Student: The target is UPF0235 protein K1000chlam4_01067 from Chlamydiota: MLRQTDQGIILSIKVIPKASQNKIVGWEEEFLKIRVAAPPDKGAANRELIRFLARELEIPQREVIILKGETSRKKEILLPTYIAQKIP
The starting minibinder is: SEEEREAARRAGPLFGMDPEEREAAIESFQEEFEAEPQTEEQRAFFRDFLSLFQRAFFGDESLEALLAEKEALFARSGGVLSEPQRALLEEYR

Tutor: Structures and outcomes here are computed, not measured, with each effect on binding judged from a modelled interface.

Student: What do the binder mutations E23L and S51E do?

Tutor: They bring a large predicted loss, with no reliable pose. E23 lies against target K68 and hydrogen-bonds to the G69 backbone, which leucine's side chain cannot do. S51 only grazes target R62 and I65. Either mutation could be responsible.

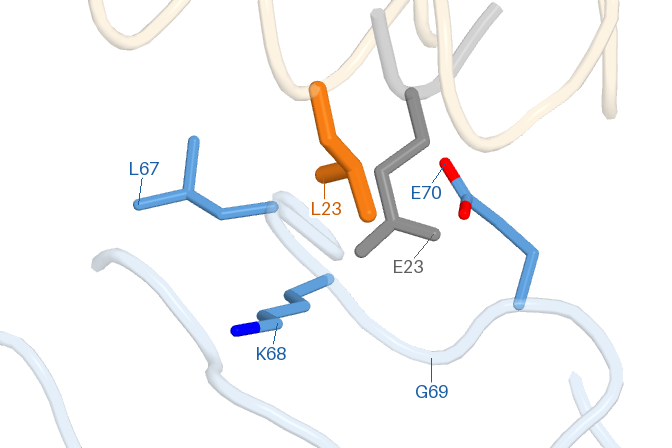
E23L near target K68 and G69, with the old side chain gray, the new orange and target residues blue. In every panel, a dashed line is a polar contact in that particular model; the description keeps to bonds found in a majority of the models.

Student: What about Q30R with G59P?

Tutor: The ranking holds level. Binder position 30 loses its packing on target L67, while the loop proline meets target G43, A44 and R47. Binder D60 gains a salt bridge as binder R43 loses one, so the changes may cancel.

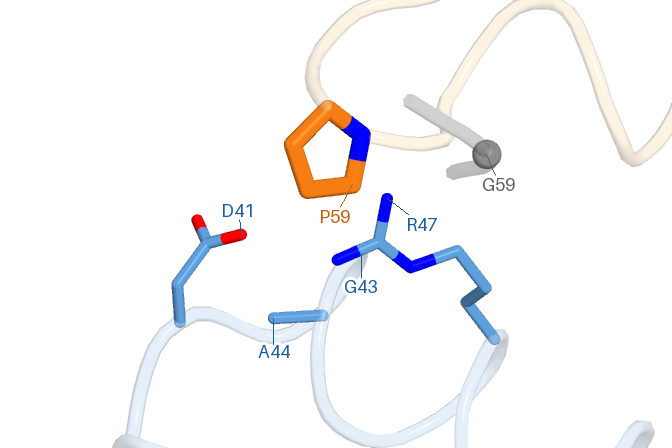
G59P near target G43, A44 and R47, with the old binder overlaid on the new pose.

Student: And R43H with S51K?

Tutor: That ranks far worse, and no dependable pose emerges. Histidine, shorter and mostly neutral, is a poor substitute in R43's salt bridge to target D6. Lysine at 51 may also put positive charge near target R62.

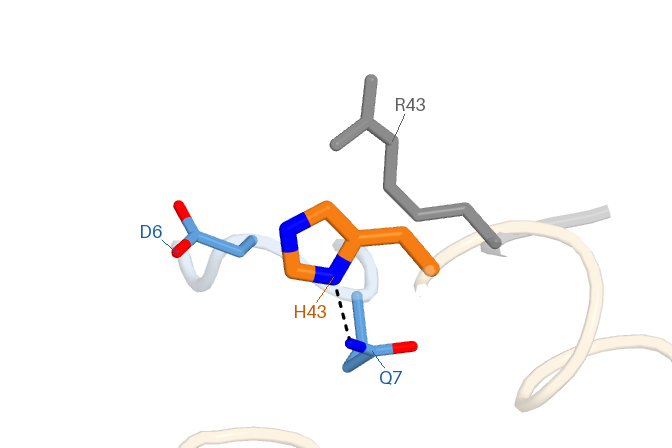
R43H beside target D6 and Q7.

Student: How does Q30R fare with F58L?

Tutor: Predicted binding is essentially unchanged. R30 sits near the like charge of target K68. F58 lies across target N46, I50, I66 and E70, while the smaller leucine covers R47 and I50. The contacts don't explain why this costs so little.

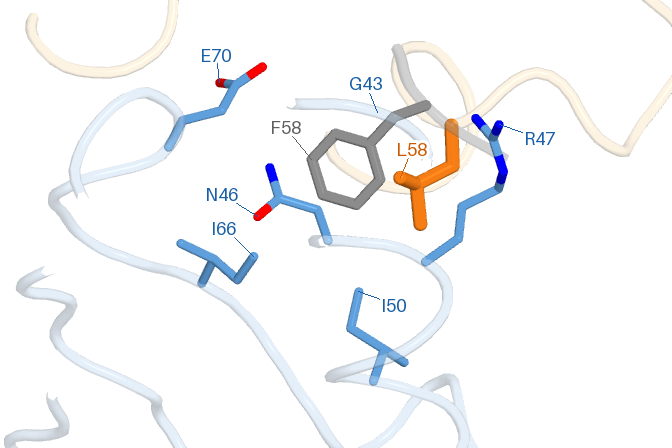
F58L among target N46, R47, I50, I66 and E70.

Student: What happens with F46L and Q54N, both in helix 3?

Tutor: The pair is a predicted gain and becomes the current lead. L46 still rests on target Q7. N54 leaves target I50 but keeps the hydrogen bonds to the V64 and I66 backbone, so a shorter amide may suit that strand edge. Binder E27 also gains a salt bridge to target K68. Neither mutation can take sole credit.

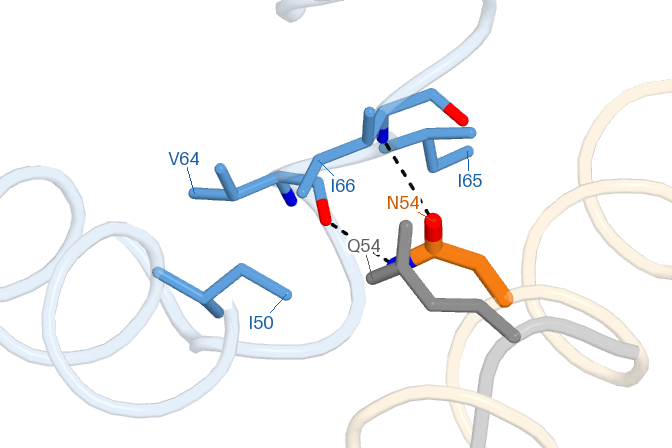
Q54N beside target I50, V64, I65 and I66.

Student: On that lead, what about E23L with L50I?

Tutor: It is a far poorer predicted binder, with no trustworthy placement. Leucine removes E23's hydrogen bonds to the backbone of target G69 and E70. Isoleucine, branching close to the helix backbone, might also disturb position 50's fit on target I65.

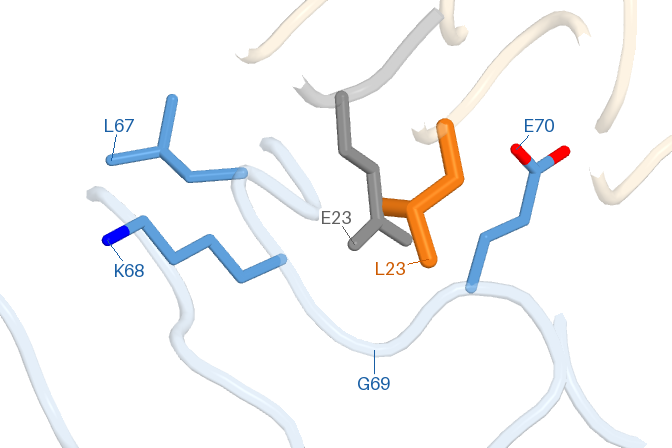
E23L beside target K68, G69 and E70.

Student: And E27D with L50Y?

Tutor: They are predicted to impair binding. D27 keeps the salt bridge to target K68, and tyrosine spreads from target I65 to Q7, L67 and L78. Binder E34 loses its hydrogen bond to target Q7, perhaps through crowding. More contact need not mean a better fit.

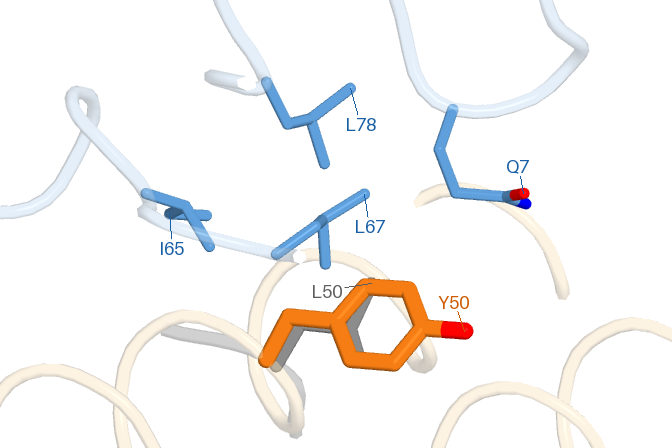
L50Y among target Q7, I65, L67 and L78.

Student: What do Q30N and R47Q do?

Tutor: This variant underperforms in silico. Position 30 stays marginal, while binder R47's packing on target Q7 gives way to glancing contacts, and binder E34's bond to Q7 disappears. A looser hold on that loop may be the cost.

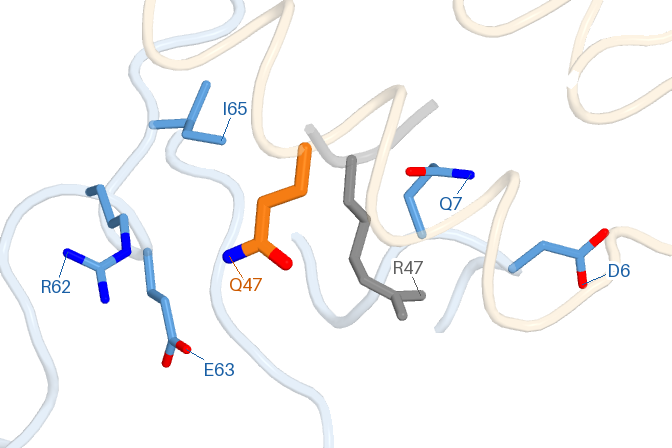
Binder R47Q near target Q7, R62, E63 and I65.

Student: How about D48N with F58L?

Tutor: It ranks worse. L58 gives up target I66 and E70, though it adds R47. D48N removes a negative charge on the fringe of target R62, and binder E69's salt bridge to that arginine goes too. Either change could matter.

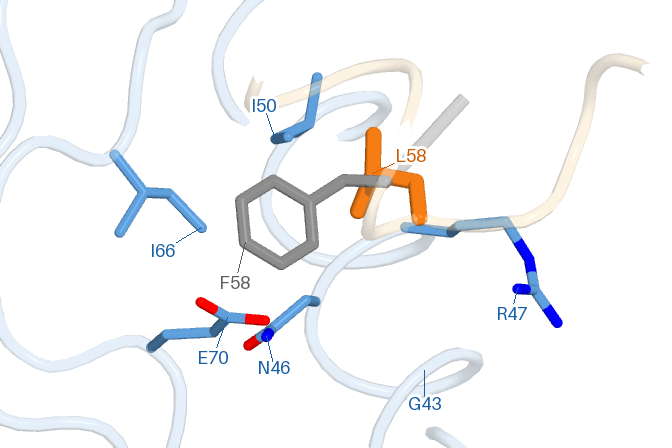
F58L near target N46, R47, I50, I66 and E70.

Student: And F58L with L46I?

Tutor: The predicted loss is large. L58 again lets go of target I66 and E70. I46 still touches target Q7, but binder E34's bond to it vanishes. Isoleucine may sit less comfortably in the helix, though the contacts hardly explain so big a drop.

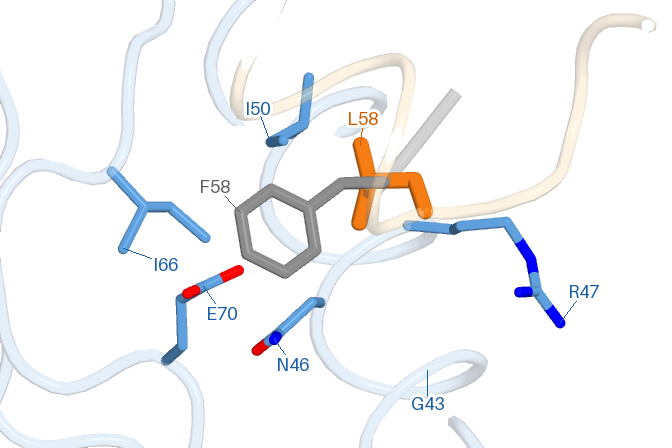
F58L with target R47, I50, I66 and E70.

Student: What about E23M and E27S, in helix 2?

Tutor: They rank far worse. Methionine touches target E70 but lacks E23's backbone hydrogen bonds, and serine gives up the salt bridge to target K68. Both acids beside that lysine are gone, probably weakening the helix's grip.

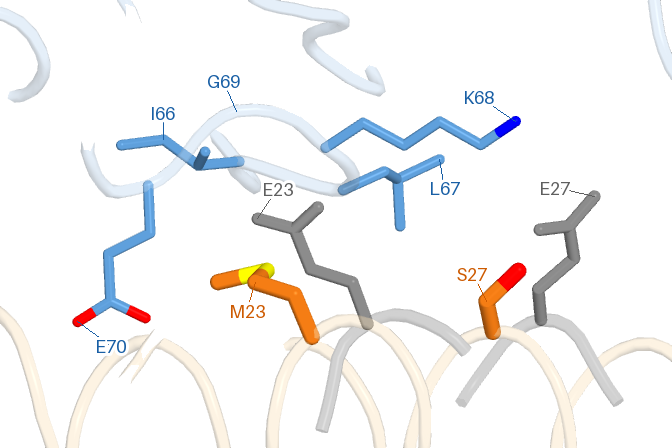
E23M and E27S beside target K68, G69 and E70.

Student: How does Q30R do with E34N?

Tutor: It outperforms the current lead in silico and replaces it. R30 now lies against target L67, which Q30 only brushed. N34 keeps the hydrogen bond to target Q7 and settles against D6 without glutamate's like charge. Since Q30R's earlier pairings are neutral, that relief may matter, but it isn't isolated.

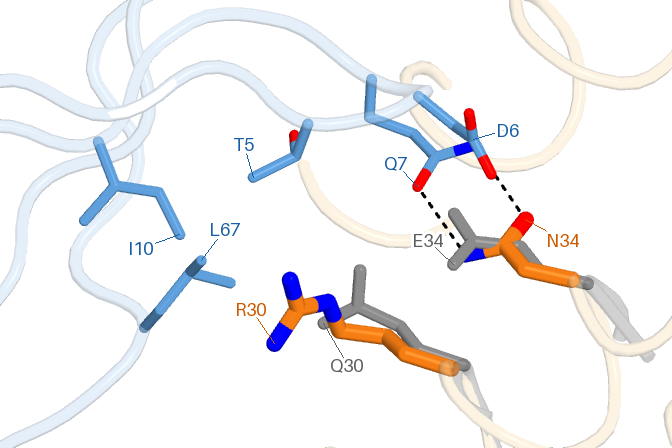
E34N and Q30R near target D6, Q7 and L67.

Student: What follows from P19R and E27Q?

Tutor: A large predicted loss. R19 keeps proline's contacts with target E70 and T71 and adds a hydrogen bond to T71, but neutral Q27 cannot form the salt bridge to target K68. As with E27S, the missing charge is a plausible cause, though losing proline could also hurt.

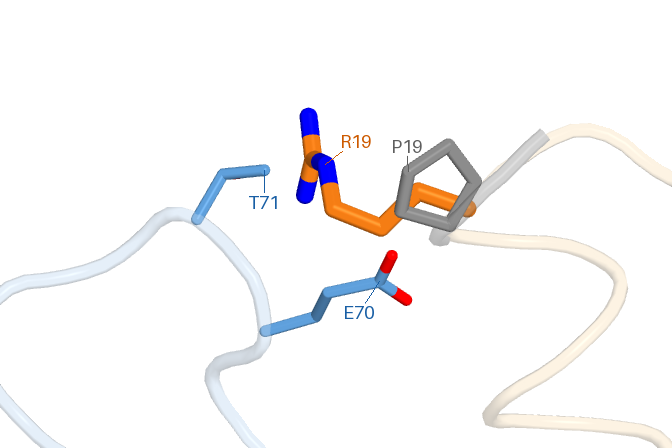
P19R beside target E70 and T71.

Student: And Q38N with R47N?

Tutor: The ranking stays about the same, so the lead stands. Loop position 38 loses a faint contact with target D6. Binder N47 hydrogen-bonds to target Q7, side chain and backbone, as binder N34 lets go of it, which looks like an even trade.

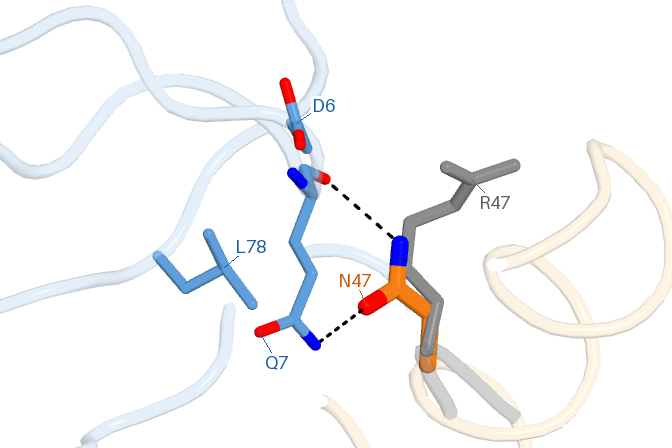
Binder R47N near target D6, Q7 and L78.

Student: What about E23L with N54R?

Tutor: They are predicted to impair binding severely, leaving the pose unresolved. Besides the loss of E23's hydrogen bonds, a long arginine replaces the compact amide bonded to the backbone of target V64 and I66, and it may not fit.

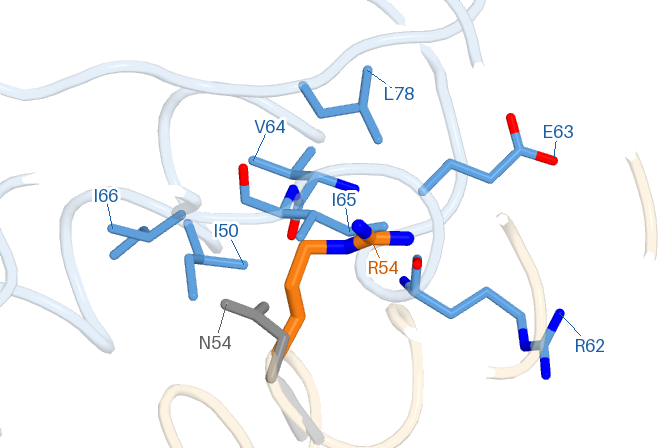
N54R near target V64, I65 and I66, with the variant overlaid on the earlier design's pose.

Student: And E23L with N54H?

Tutor: That also ranks far worse, without a credible pose. Histidine's ring may not reproduce asparagine's bonds to the target strand. But E23L accompanies a collapse in every pairing, so this says little about histidine itself.

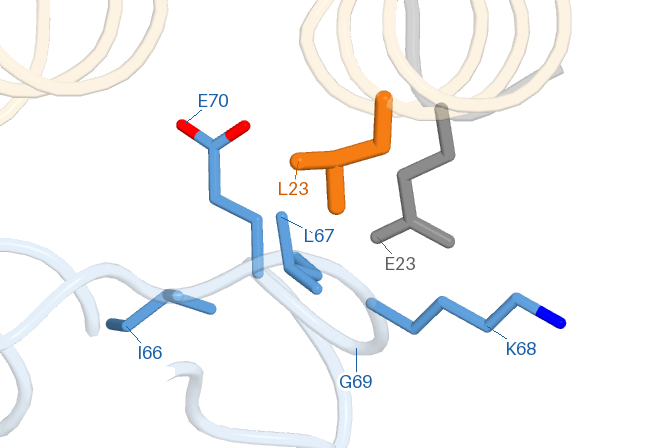
E23L near target I66, K68, G69 and E70.

Student: What do N34S and F53M do?

Tutor: They give a better predicted binder, now the current lead. Serine leaves target D6 but keeps the hydrogen bond to Q7. Binder R30 now bonds to that glutamine too, perhaps given room by the smaller neighbour, and binder I26 meets target L67. Position 53 has no lasting target contact either way, so any contribution is probably indirect.

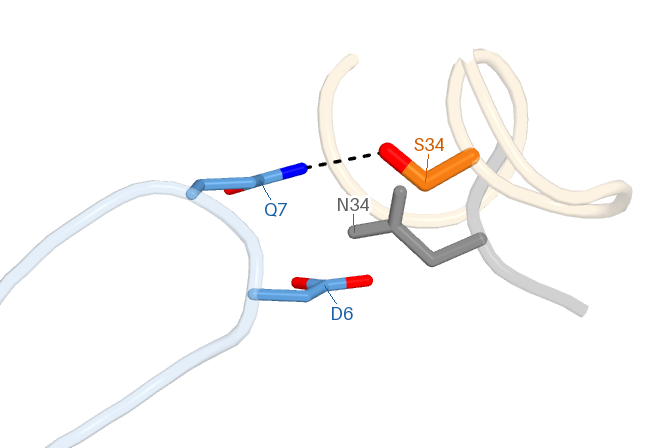
N34S beside target D6 and Q7.

Student: How about E23I with N54T?

Tutor: The result is a large predicted loss. Isoleucine lies against target I66, K68 and G69 but loses the backbone hydrogen bond. Threonine keeps the bond to target I66 and drops the one to E70, and binder R22's salt bridge to E70 also goes. Added nonpolar contact apparently cannot replace these polar links.

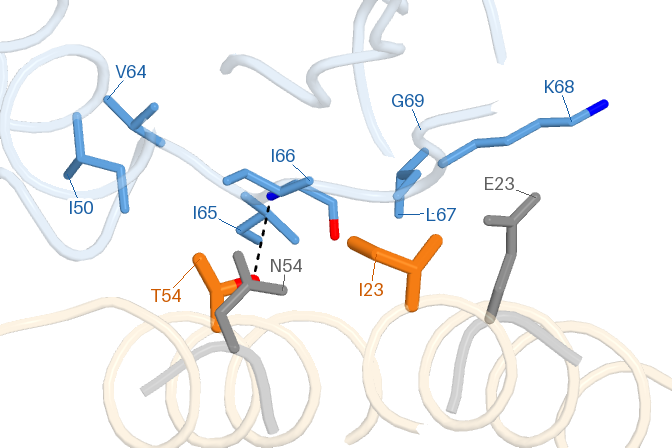
N54T and E23I along target I65, I66, K68 and G69.

Student: And F58L with V80I?

Tutor: It underperforms in silico. Position 80, in helix 4, makes no sustained target contact. L58 again forfeits target I66 and E70, and binder D60 loses its salt bridge to target R47. The aromatic ring probably covers this patch better.

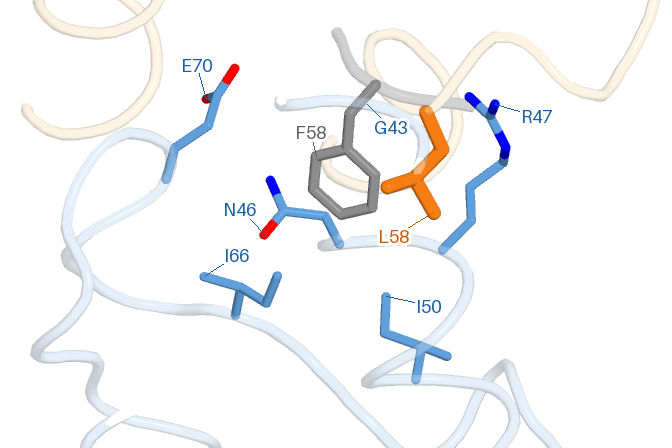
F58L beside target N46, R47, I50, I66 and E70.

Student: Which design stands best overall?

Tutor: The current lead, carrying Q30R, E34S, F46L, F53M and Q54N. It ranks far better than the start, with a confidently predicted interface: SEEEREAARRAGPLFGMDPEEREAAIESFREEFSAEPQTEEQRAFLRDFLSLMNRAFFGDESLEALLAEKEALFARSGGVLSEPQRALLEEYR

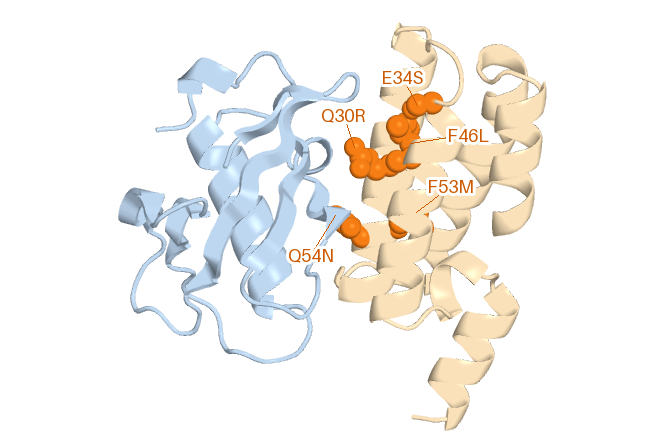
The final complex, target pale blue and binder pale orange, with side chains that differ from the start as orange spheres.

Student: So what does this target want from a binder?

Tutor: The predictions favor two helices gripping the target's stretch from I65 to T71. On the binder, they favor glutamate at 23 for the G69 backbone, an acid at 27 near K68, and a compact amide at 54 for the I66 backbone. Leucine at 50 covers target I65, and phenylalanine at 58 spans target N46, I50, I66 and E70. Around target Q7, they favor arginine at 30, a small neutral hydrogen-bonding residue at 34, and leucine at 46. Binder R22, R47, D60 and E69 add salt bridges around the edges.

They disfavor hydrophobic residues at 23 above all, along with neutralizing 27, enlarging 50 to tyrosine and, in most settings, shrinking 58. Because every step pairs mutations, each preference remains an inference.